The target was a ribbon-helix-helix domain-containing protein from Alphaproteobacteria, with the sequence: MTYLHTSTLAPDHLHGGSPRPNPASTGRRLKRNVCVGNRRTTIVLEAYVWDCIDSMLSRENVTLDAFCNMVETARRHSSMASSARLVVLAYFRLL

The starting binder was a nanobody, numbered sequentially along its chain: QVQLVESGGGLVQPGGSLRLSCAASGSGSFIFEMGWYRQAPGEQRESVASMNFFFTTHYADSVKGRFTISRDNAKNTVALQMNSLKPEDTAVYYCHALAFYLGRPKDYWGQGTQVTVSS

Structure prediction before any mutation:
């Protein structure tokens, strides 16, 4: 009768520990459709990478489509997503 | 790998002009930024001018209004037009590139070209 009281401590107590940021929300992958040349394509990147790209494009006054065309022209064997990630990392490294 | 070759240095009188050129060659590389550094005897190497992936330029304060950087992406070349040269511009000038090789950013340097401004 009362012993079920003590054996039911398992559920819903995880938030009793120290609060942690939820890194999954910043690492969530998001897609955006872009035009590269005359073709439409989809780029999938983490939300925090998109935030960095948006910041970079705002500072440079460049549209996402224009940026992606620059990346397409410059990339070799790497994907659009991988190449875009490297450009934004290099951009903020050099500030 | 990227190889950078400078040209166009030399001896010039104060107030004169020179144009430096740098050609980038190599395979498997994606060049994000090109620019110029210089080093006078007994000094540390310093940035002179650069142009990033978006053609945005940066100049050292000491050269603003006198030097102009330009870039030809089709040929992967960068040039530095140096006008109104002063004795304090005397240095070895190095071409620099930041490029991605095998997905990693890497700095590349030319061999240097001497610029001497003297009466």
């Amino acid at each position: 009768m009362t012993y079920l009281h003590t054996s039911t401590l398992a559920p819903d107590h995880l938030h009793g520990g120290s609060p942690r940021p939820n890194p999954a929300s910043t690492g969530r992958r998001l897609k955006r459709n872009v035009c590269v040349g005359n073709r439409r394509t989809t780029i999938v990147l983490e939300a925090y990478v998109w935030d960095c790209i948006d910041s970079m494009l705002s500072r440079e006054n460049v549209t996402l489509d224009a940026f992606c065309n620059m990346v397409e022209t410059a990339r070799r064997h790497s994907s659009m997503a991988s190449s875009a990630r490297l450009v934004v990392l290099a951009y903020f490294r050099l500030l | 790998q990227v190889q950078l070759v400078e040209s166009g240095g030399g001896l010039v009188q104060p107030g004169g002009s020179l144009r430096l050129s740098c050609a980038a060659s190599g395979s498997g590389s994606f060049i994000f930024e090109m620019g110029w550094y210089r080093q006078a005897p007994g000094e540390q190497r310093e940035s002179v001018a650069s142009m990033n992936f978006f053609f945005t330029t940066h100049y050292a304060d000491s050269v603003k209004g006198r030097f102009t950087i330009s870039r030809d992406n089709a040929k992967n070349t960068v040039a530095l037009q140096m006008n109104s040269l002063k004795p304090e511009d005397t240095a070895v000038y190095y071409c620099h590139a930041l490029a991605f090789y095998l997905g990693r950013p890497k700095d590349y340097w030319g061999q240097g070209t001497q610029v001497t401004v003297s009466s």

All structures and binding effects described here were computed, and none was measured.

The first round put phenylalanine in place of Leu98 and tryptophan in place of Phe100, both in the binder's CDR3. Leu98 had rested against target Leu94, and Phe100 against target Leu86 and Ala90. With these substitutions, the binder was predicted to bind far more avidly, and it became the incumbent, the design on which further changes were made. Phe98 kept target Leu94, Trp100 lay against target Leu86, and binder Asn52 gained a hydrogen bond to target Glu60. Larger rings may have covered the nonpolar helical surface better, although neither substitution was tested alone.

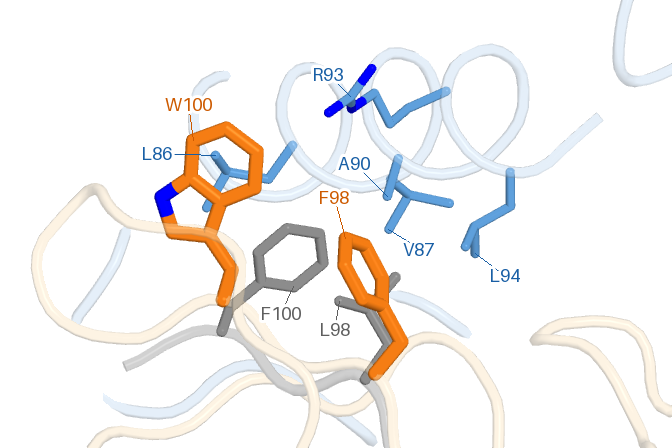
Phenylalanine in place of Leu98 and tryptophan in place of Phe100, with old side chains gray, new ones orange and target residues, including Leu86, Ala90 and Leu94, blue. Here and below, any dashes link polar atoms that lie close in one sampled model; the discussion ignores those that don't recur across predictions.

The second round introduced leucine in place of both Phe32 in CDR1 and Pro105 in CDR3. Phe32 had touched target Leu86, Val87, Ala90 and Leu94, whereas Pro105 had no lasting contact. The pair seemed to help predicted binding and was carried forward. Leu32 retained target Val87 and Ala90, Leu105 reached target Ala90, Arg93 and Leu94, and binder Phe30 picked up target Leu86. New nonpolar packing plausibly outweighed what was lost, but the two contributions could not be separated.

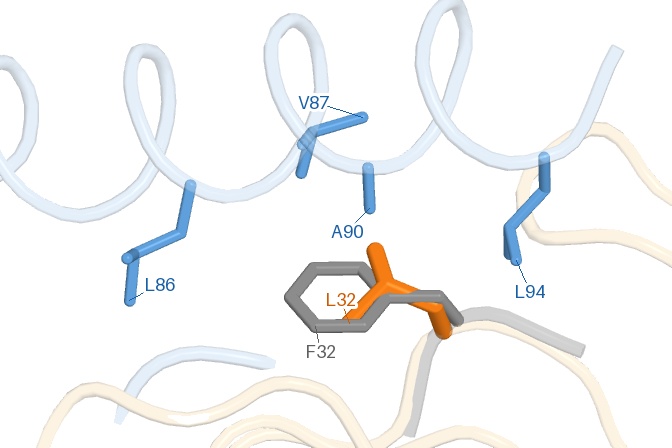
Leucine in place of Phe32, beside target Leu86, Val87, Ala90 and Leu94.

The third round tried lysine in place of His58, a CDR2 residue without a steady partner on the target. With lysine present, the binder's hold was expected to stay about the same, and the incumbent was retained. Lysine found no partner either, consistent with a position outside the interface.

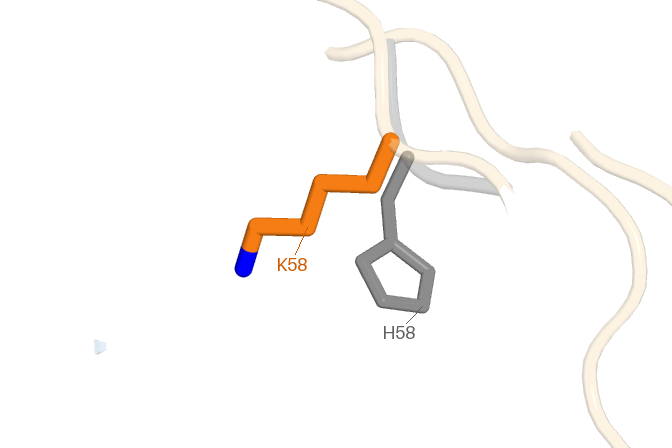
Lysine in place of His58, with no target residue near enough to be drawn.

The fourth round considered leucine in place of Ser29, a CDR1 residue that did not consistently touch the target. This tended to worsen computed binding and was dropped. Leucine also made no stable contact, so the contacts did not explain the decline.

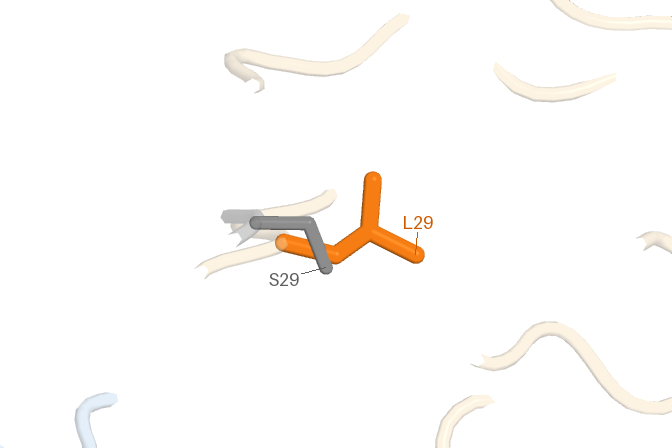
Leucine in place of Ser29, with no target residue within drawing distance.

The fifth round combined arginine in place of Phe54, in CDR2, with tyrosine in place of Leu105. Phe54 had nestled among target Met56, Leu57, Glu60, Val62, Phe67, Met70 and Tyr91, while Leu105 had met target Ala90, Arg93 and Leu94. With both changes, the binder was predicted to bind far less avidly than the incumbent. No reliable bound arrangement emerged. A charge in the largely hydrophobic site of Phe54 was a likely liability, though the tyrosine may also have contributed.

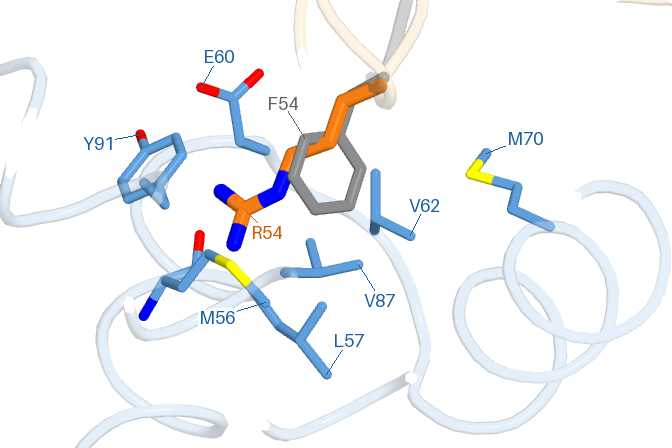
Arginine in place of Phe54, laid onto the earlier design's pose, with target residues including Met56, Glu60, Met70 and Tyr91.

The sixth round put valine in place of Asn52 in CDR2, which at that stage only grazed target Glu60 and Tyr91. The substitution appeared to hurt modelled binding and was not kept. Valine settled against target Tyr91 and Leu94, and the binder shifted, its Phe30 leaving target Ala74, Arg75 and Ser83 for Phe67, Met70 and Val71. A small polar residue at position 52 may therefore have helped to keep the binder in register.

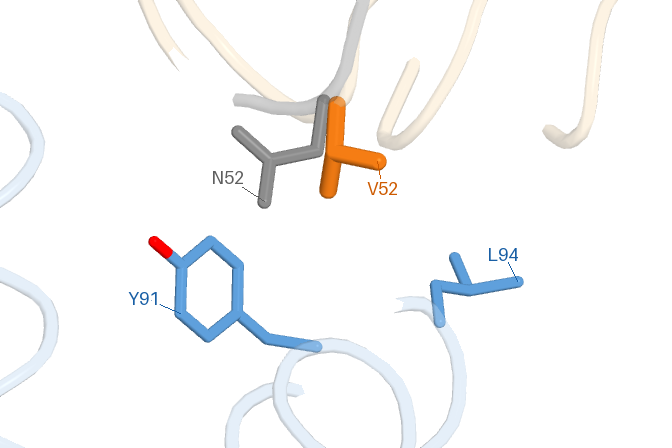
Valine in place of Asn52, near target Tyr91 and Leu94, with the old binder laid onto the new pose.

The seventh round introduced methionine in place of Trp100, which had touched target Leu86 and Ala90 and formed a hydrogen bond to the Leu86 backbone. Provided methionine was present, the binder's hold was expected to tighten, and this variant became the incumbent. Met100 kept only the packing against target Leu86, which binder Leu32 now also reached. A flexible nonpolar chain perhaps let the neighbouring loops fit more closely, offsetting the lost hydrogen bond.

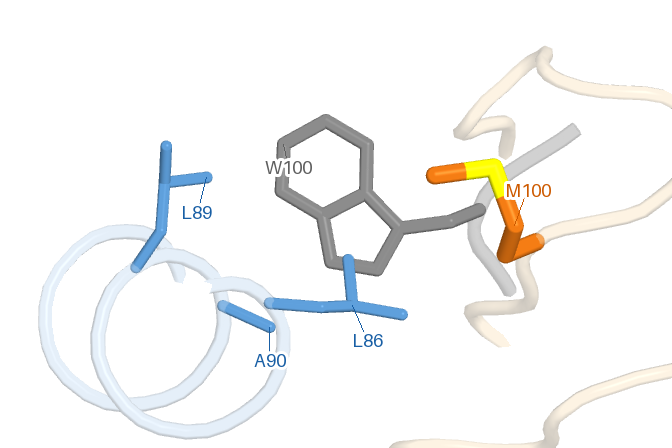
Methionine in place of Trp100, beside target Leu86, Leu89 and Ala90.

The eighth round examined arginine in place of Phe30, whose ring extended from CDR1 to target Ala74, Arg75, Ser83, Leu86 and Val87. This greatly worsened predicted binding, and the incumbent stood. Arginine retained only target Ala74, and binder Phe54 lost target Leu57. The charged chain probably could not reproduce the ring's broad packing, and it may have been repelled by target Arg75.

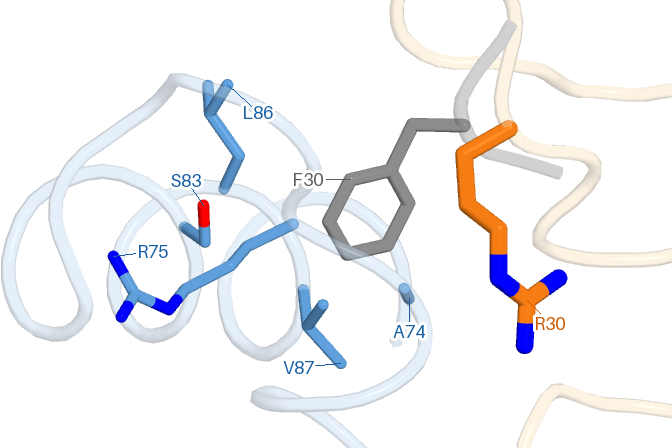
Arginine in place of Phe30, with target Ala74, Arg75, Ser83, Leu86 and Val87.

The ninth round paired tyrosine in place of Leu32 with serine in place of Thr56, in CDR2. Leu32 had lain against target Leu86, Val87 and Ala90, and Thr56 had hydrogen-bonded to target Glu60. With this pair, the binder was computed to bind much less avidly, and neither change was adopted. Both new residues kept the same partners, but binder Phe30 and Leu105 lost their contacts with target Leu86. The bulkier, more polar tyrosine may have disturbed its neighbours, although a cost from serine could not be excluded.

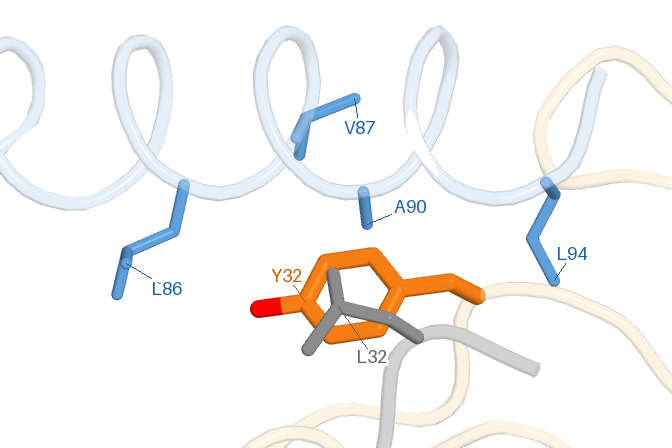
Tyrosine in place of Leu32, beside target Leu86, Val87, Ala90 and Leu94.

The tenth round put leucine in place of Phe30 and tyrosine in place of Phe98. Phe30 had bridged the target's Ala74 and Val87 regions, and Phe98 had covered target Ala90, Arg93 and Leu94. Together they seemed to hurt predicted binding severely and were set aside. Leu30 reached only target Ala74 and Leu86, Tyr98 touched target Leu94 and hydrogen-bonded to target Arg93, and binder Leu32 lost target Leu86. The added hydrogen bond apparently did not repay the reduced packing.

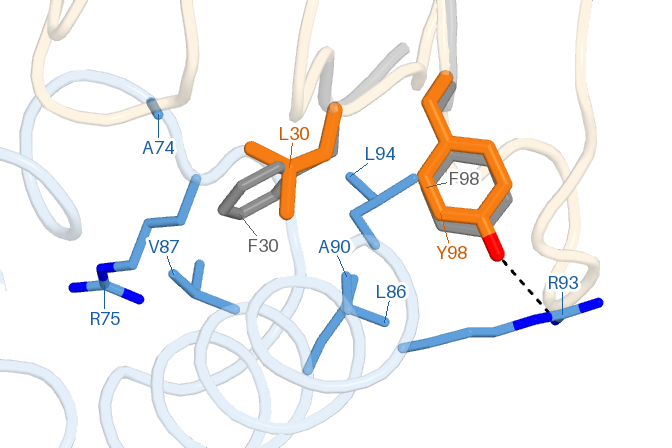
Leucine in place of Phe30 and tyrosine in place of Phe98, with target residues including Ala74, Leu86, Arg93 and Leu94.

The eleventh round tried glycine in place of Phe30 and tyrosine in place of Phe54, whose rings had occupied the patches around target Ala74 and Met56, respectively. With both present, the binder's hold was expected to loosen sharply, and the incumbent remained. The variant could not be placed on the target with confidence. Glycine removed a side chain and tyrosine added a hydroxyl at a mostly nonpolar site, either of which might have been responsible.

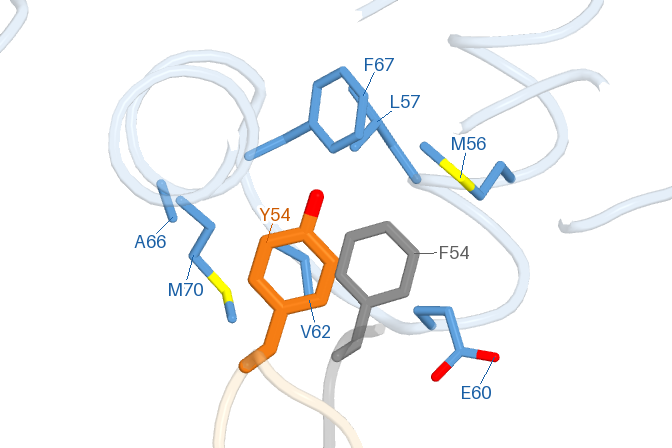
Tyrosine in place of Phe54, with target residues including Met56, Glu60, Phe67 and Met70.

The twelfth round considered methionine in place of Phe30 and asparagine in place of Phe54, again replacing the rings beside target Ala74 and Met56. The combination tended to worsen modelled binding and was not retained. The binder adopted a different pose, with Met30 against target Phe67, Met70, Val71 and Val87, and Asn54 linked to target Glu60 by hydrogen bonds involving the backbones. These polar links probably made up only in part for the lost aromatic packing.

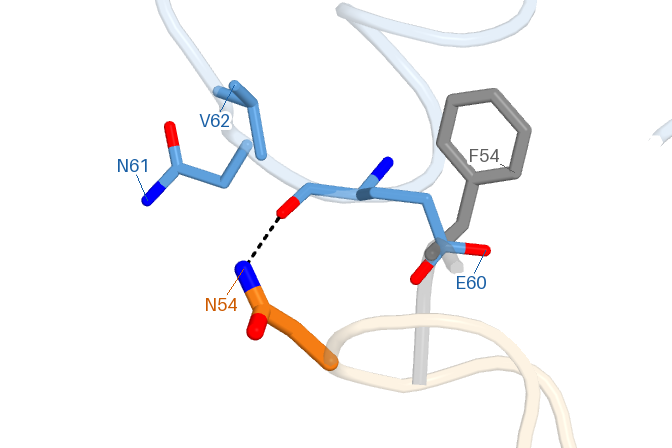
Asparagine in place of Phe54, near target Glu60, Asn61 and Val62, with the old binder laid onto the new pose.

The thirteenth round introduced methionine in place of Glu33, in CDR1, and tryptophan in place of Leu105. In the incumbent, Glu33 touched target Leu94, and Leu105 touched target Leu86. With these substitutions, the binder was predicted to bind far less avidly, and both were discarded. Met33 kept target Leu94, while Trp105 spread over target Leu86, Leu89, Ala90 and Arg93. However, binder Leu32, Phe54 and Phe98 lost target Leu86, Leu57 and Ala90, respectively, suggesting that the local gain came at the expense of the overall fit.

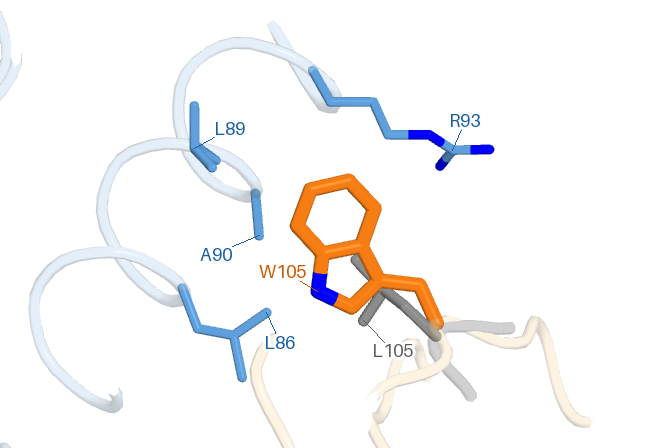
Tryptophan in place of Leu105, beside target Leu86, Leu89, Ala90 and Arg93.

The fourteenth round put leucine in place of Phe30 and proline in place of Phe54, whose partners had included target Arg75 and Tyr91, respectively. The pair appeared to hurt computed binding greatly, leaving the incumbent in place. The binder sat differently, with Leu30 on target Met70, Val71 and Val87, and Pro54 on target Glu60 alone. Proline was presumably too short to fill the hydrophobic site and may have reshaped CDR2, though its effect was not isolated.

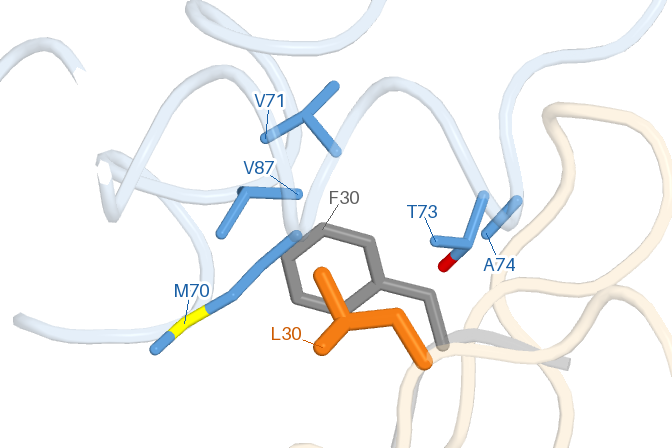
Leucine in place of Phe30, near target residues including Met70, Val71 and Val87, with the old binder laid onto the new pose.

The fifteenth round combined methionine in place of Phe53, in CDR2, with tyrosine in place of Phe98. Phe53 had contacted target Phe67, Met70, Val71, Ala74 and Val87, and Phe98 had met target Ala90, Arg93 and Leu94. Given both substitutions, the binder's hold was expected to loosen markedly, and they were not kept. In a shifted pose, Met53 retained only target Phe67 and Val87, Tyr98 retained only target Leu94, and binder Phe30 lost target Arg75, Ser83 and Leu86. One or both of the replaced phenylalanines may thus have helped to seat the whole binder.

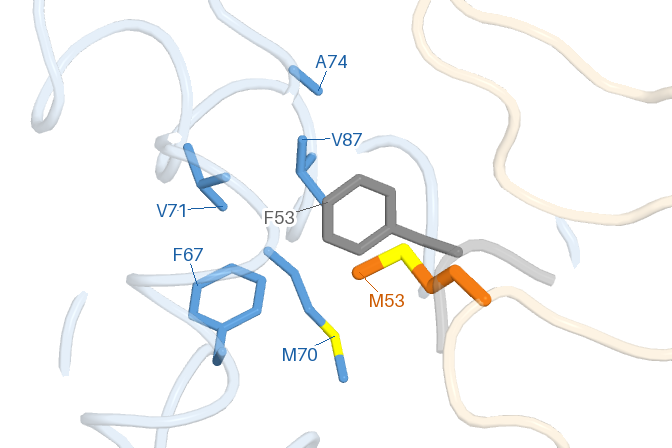
Methionine in place of Phe53, with target Phe67, Met70, Val71, Ala74 and Val87.

The sixteenth round examined threonine in place of Phe30 and leucine in place of Phe54, which had covered the surfaces around target Ala74 and Met56. This worsened predicted binding by a wide margin, and the incumbent was unchanged. No dependable pose was obtained, so it could only be inferred that the smaller side chains filled one or both sites poorly.

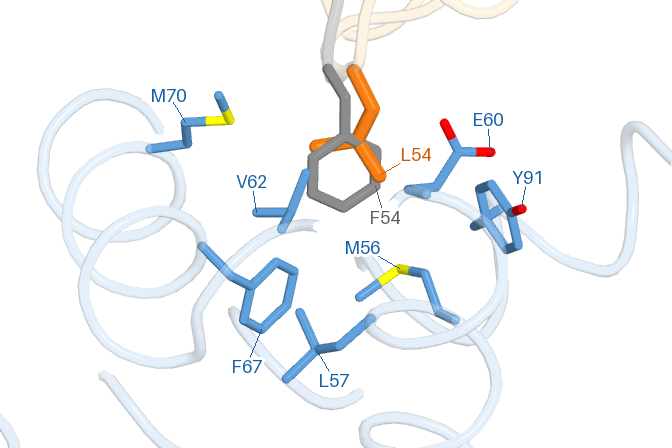
Leucine in place of Phe54, with target residues including Met56, Leu57, Phe67 and Tyr91.

The best design overall came from the seventh round and was predicted to bind far better than the starting nanobody, through a confidently modelled interface. It carried leucine in place of Phe32, phenylalanine in place of Leu98, methionine in place of Phe100 and leucine in place of Pro105, giving the sequence: QVQLVESGGGLVQPGGSLRLSCAASGSGSFILEMGWYRQAPGEQRESVASMNFFFTTHYADSVKGRFTISRDNAKNTVALQMNSLKPEDTAVYYCHAFAMYLGRLKDYWGQGTQVTVSS

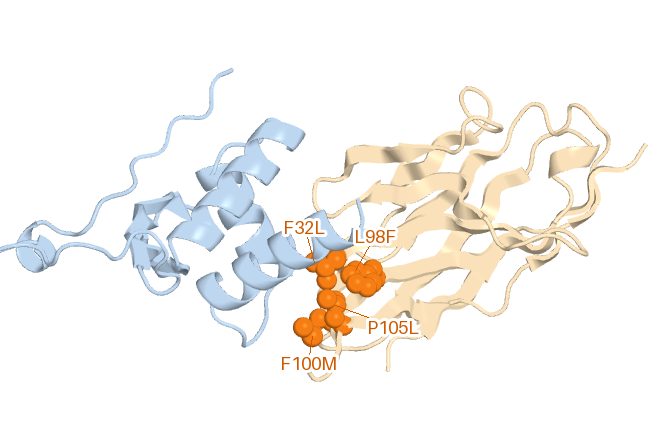
The whole final complex, with the target pale blue, the binder pale orange and the side chains that differ from the start as orange spheres.

Taken together, the predictions favored a closely fitted hydrophobic surface against the target's helices. Binder Phe30, Phe53 and Phe54 carried its core, lying near target Ala74 and Val87, Phe67 and Val71, and Met56 and Tyr91, respectively. Every variant that replaced any of them fared worse, although only Phe30 was changed alone. Along the target helix from Leu86 to Leu94, the favored combination was phenylalanine at binder position 98 with medium-sized nonpolar chains at 32, 100 and 105. Small polar residues, binder Asn52 and Thr56, supplied hydrogen bonds to target Glu60. The predictions argued against charged or smaller residues in the aromatic core and against valine at 52. Less certainly, because the changes came in pairs, they also argued against tyrosine at 32, 54 or 98 and bulky aromatics at 105.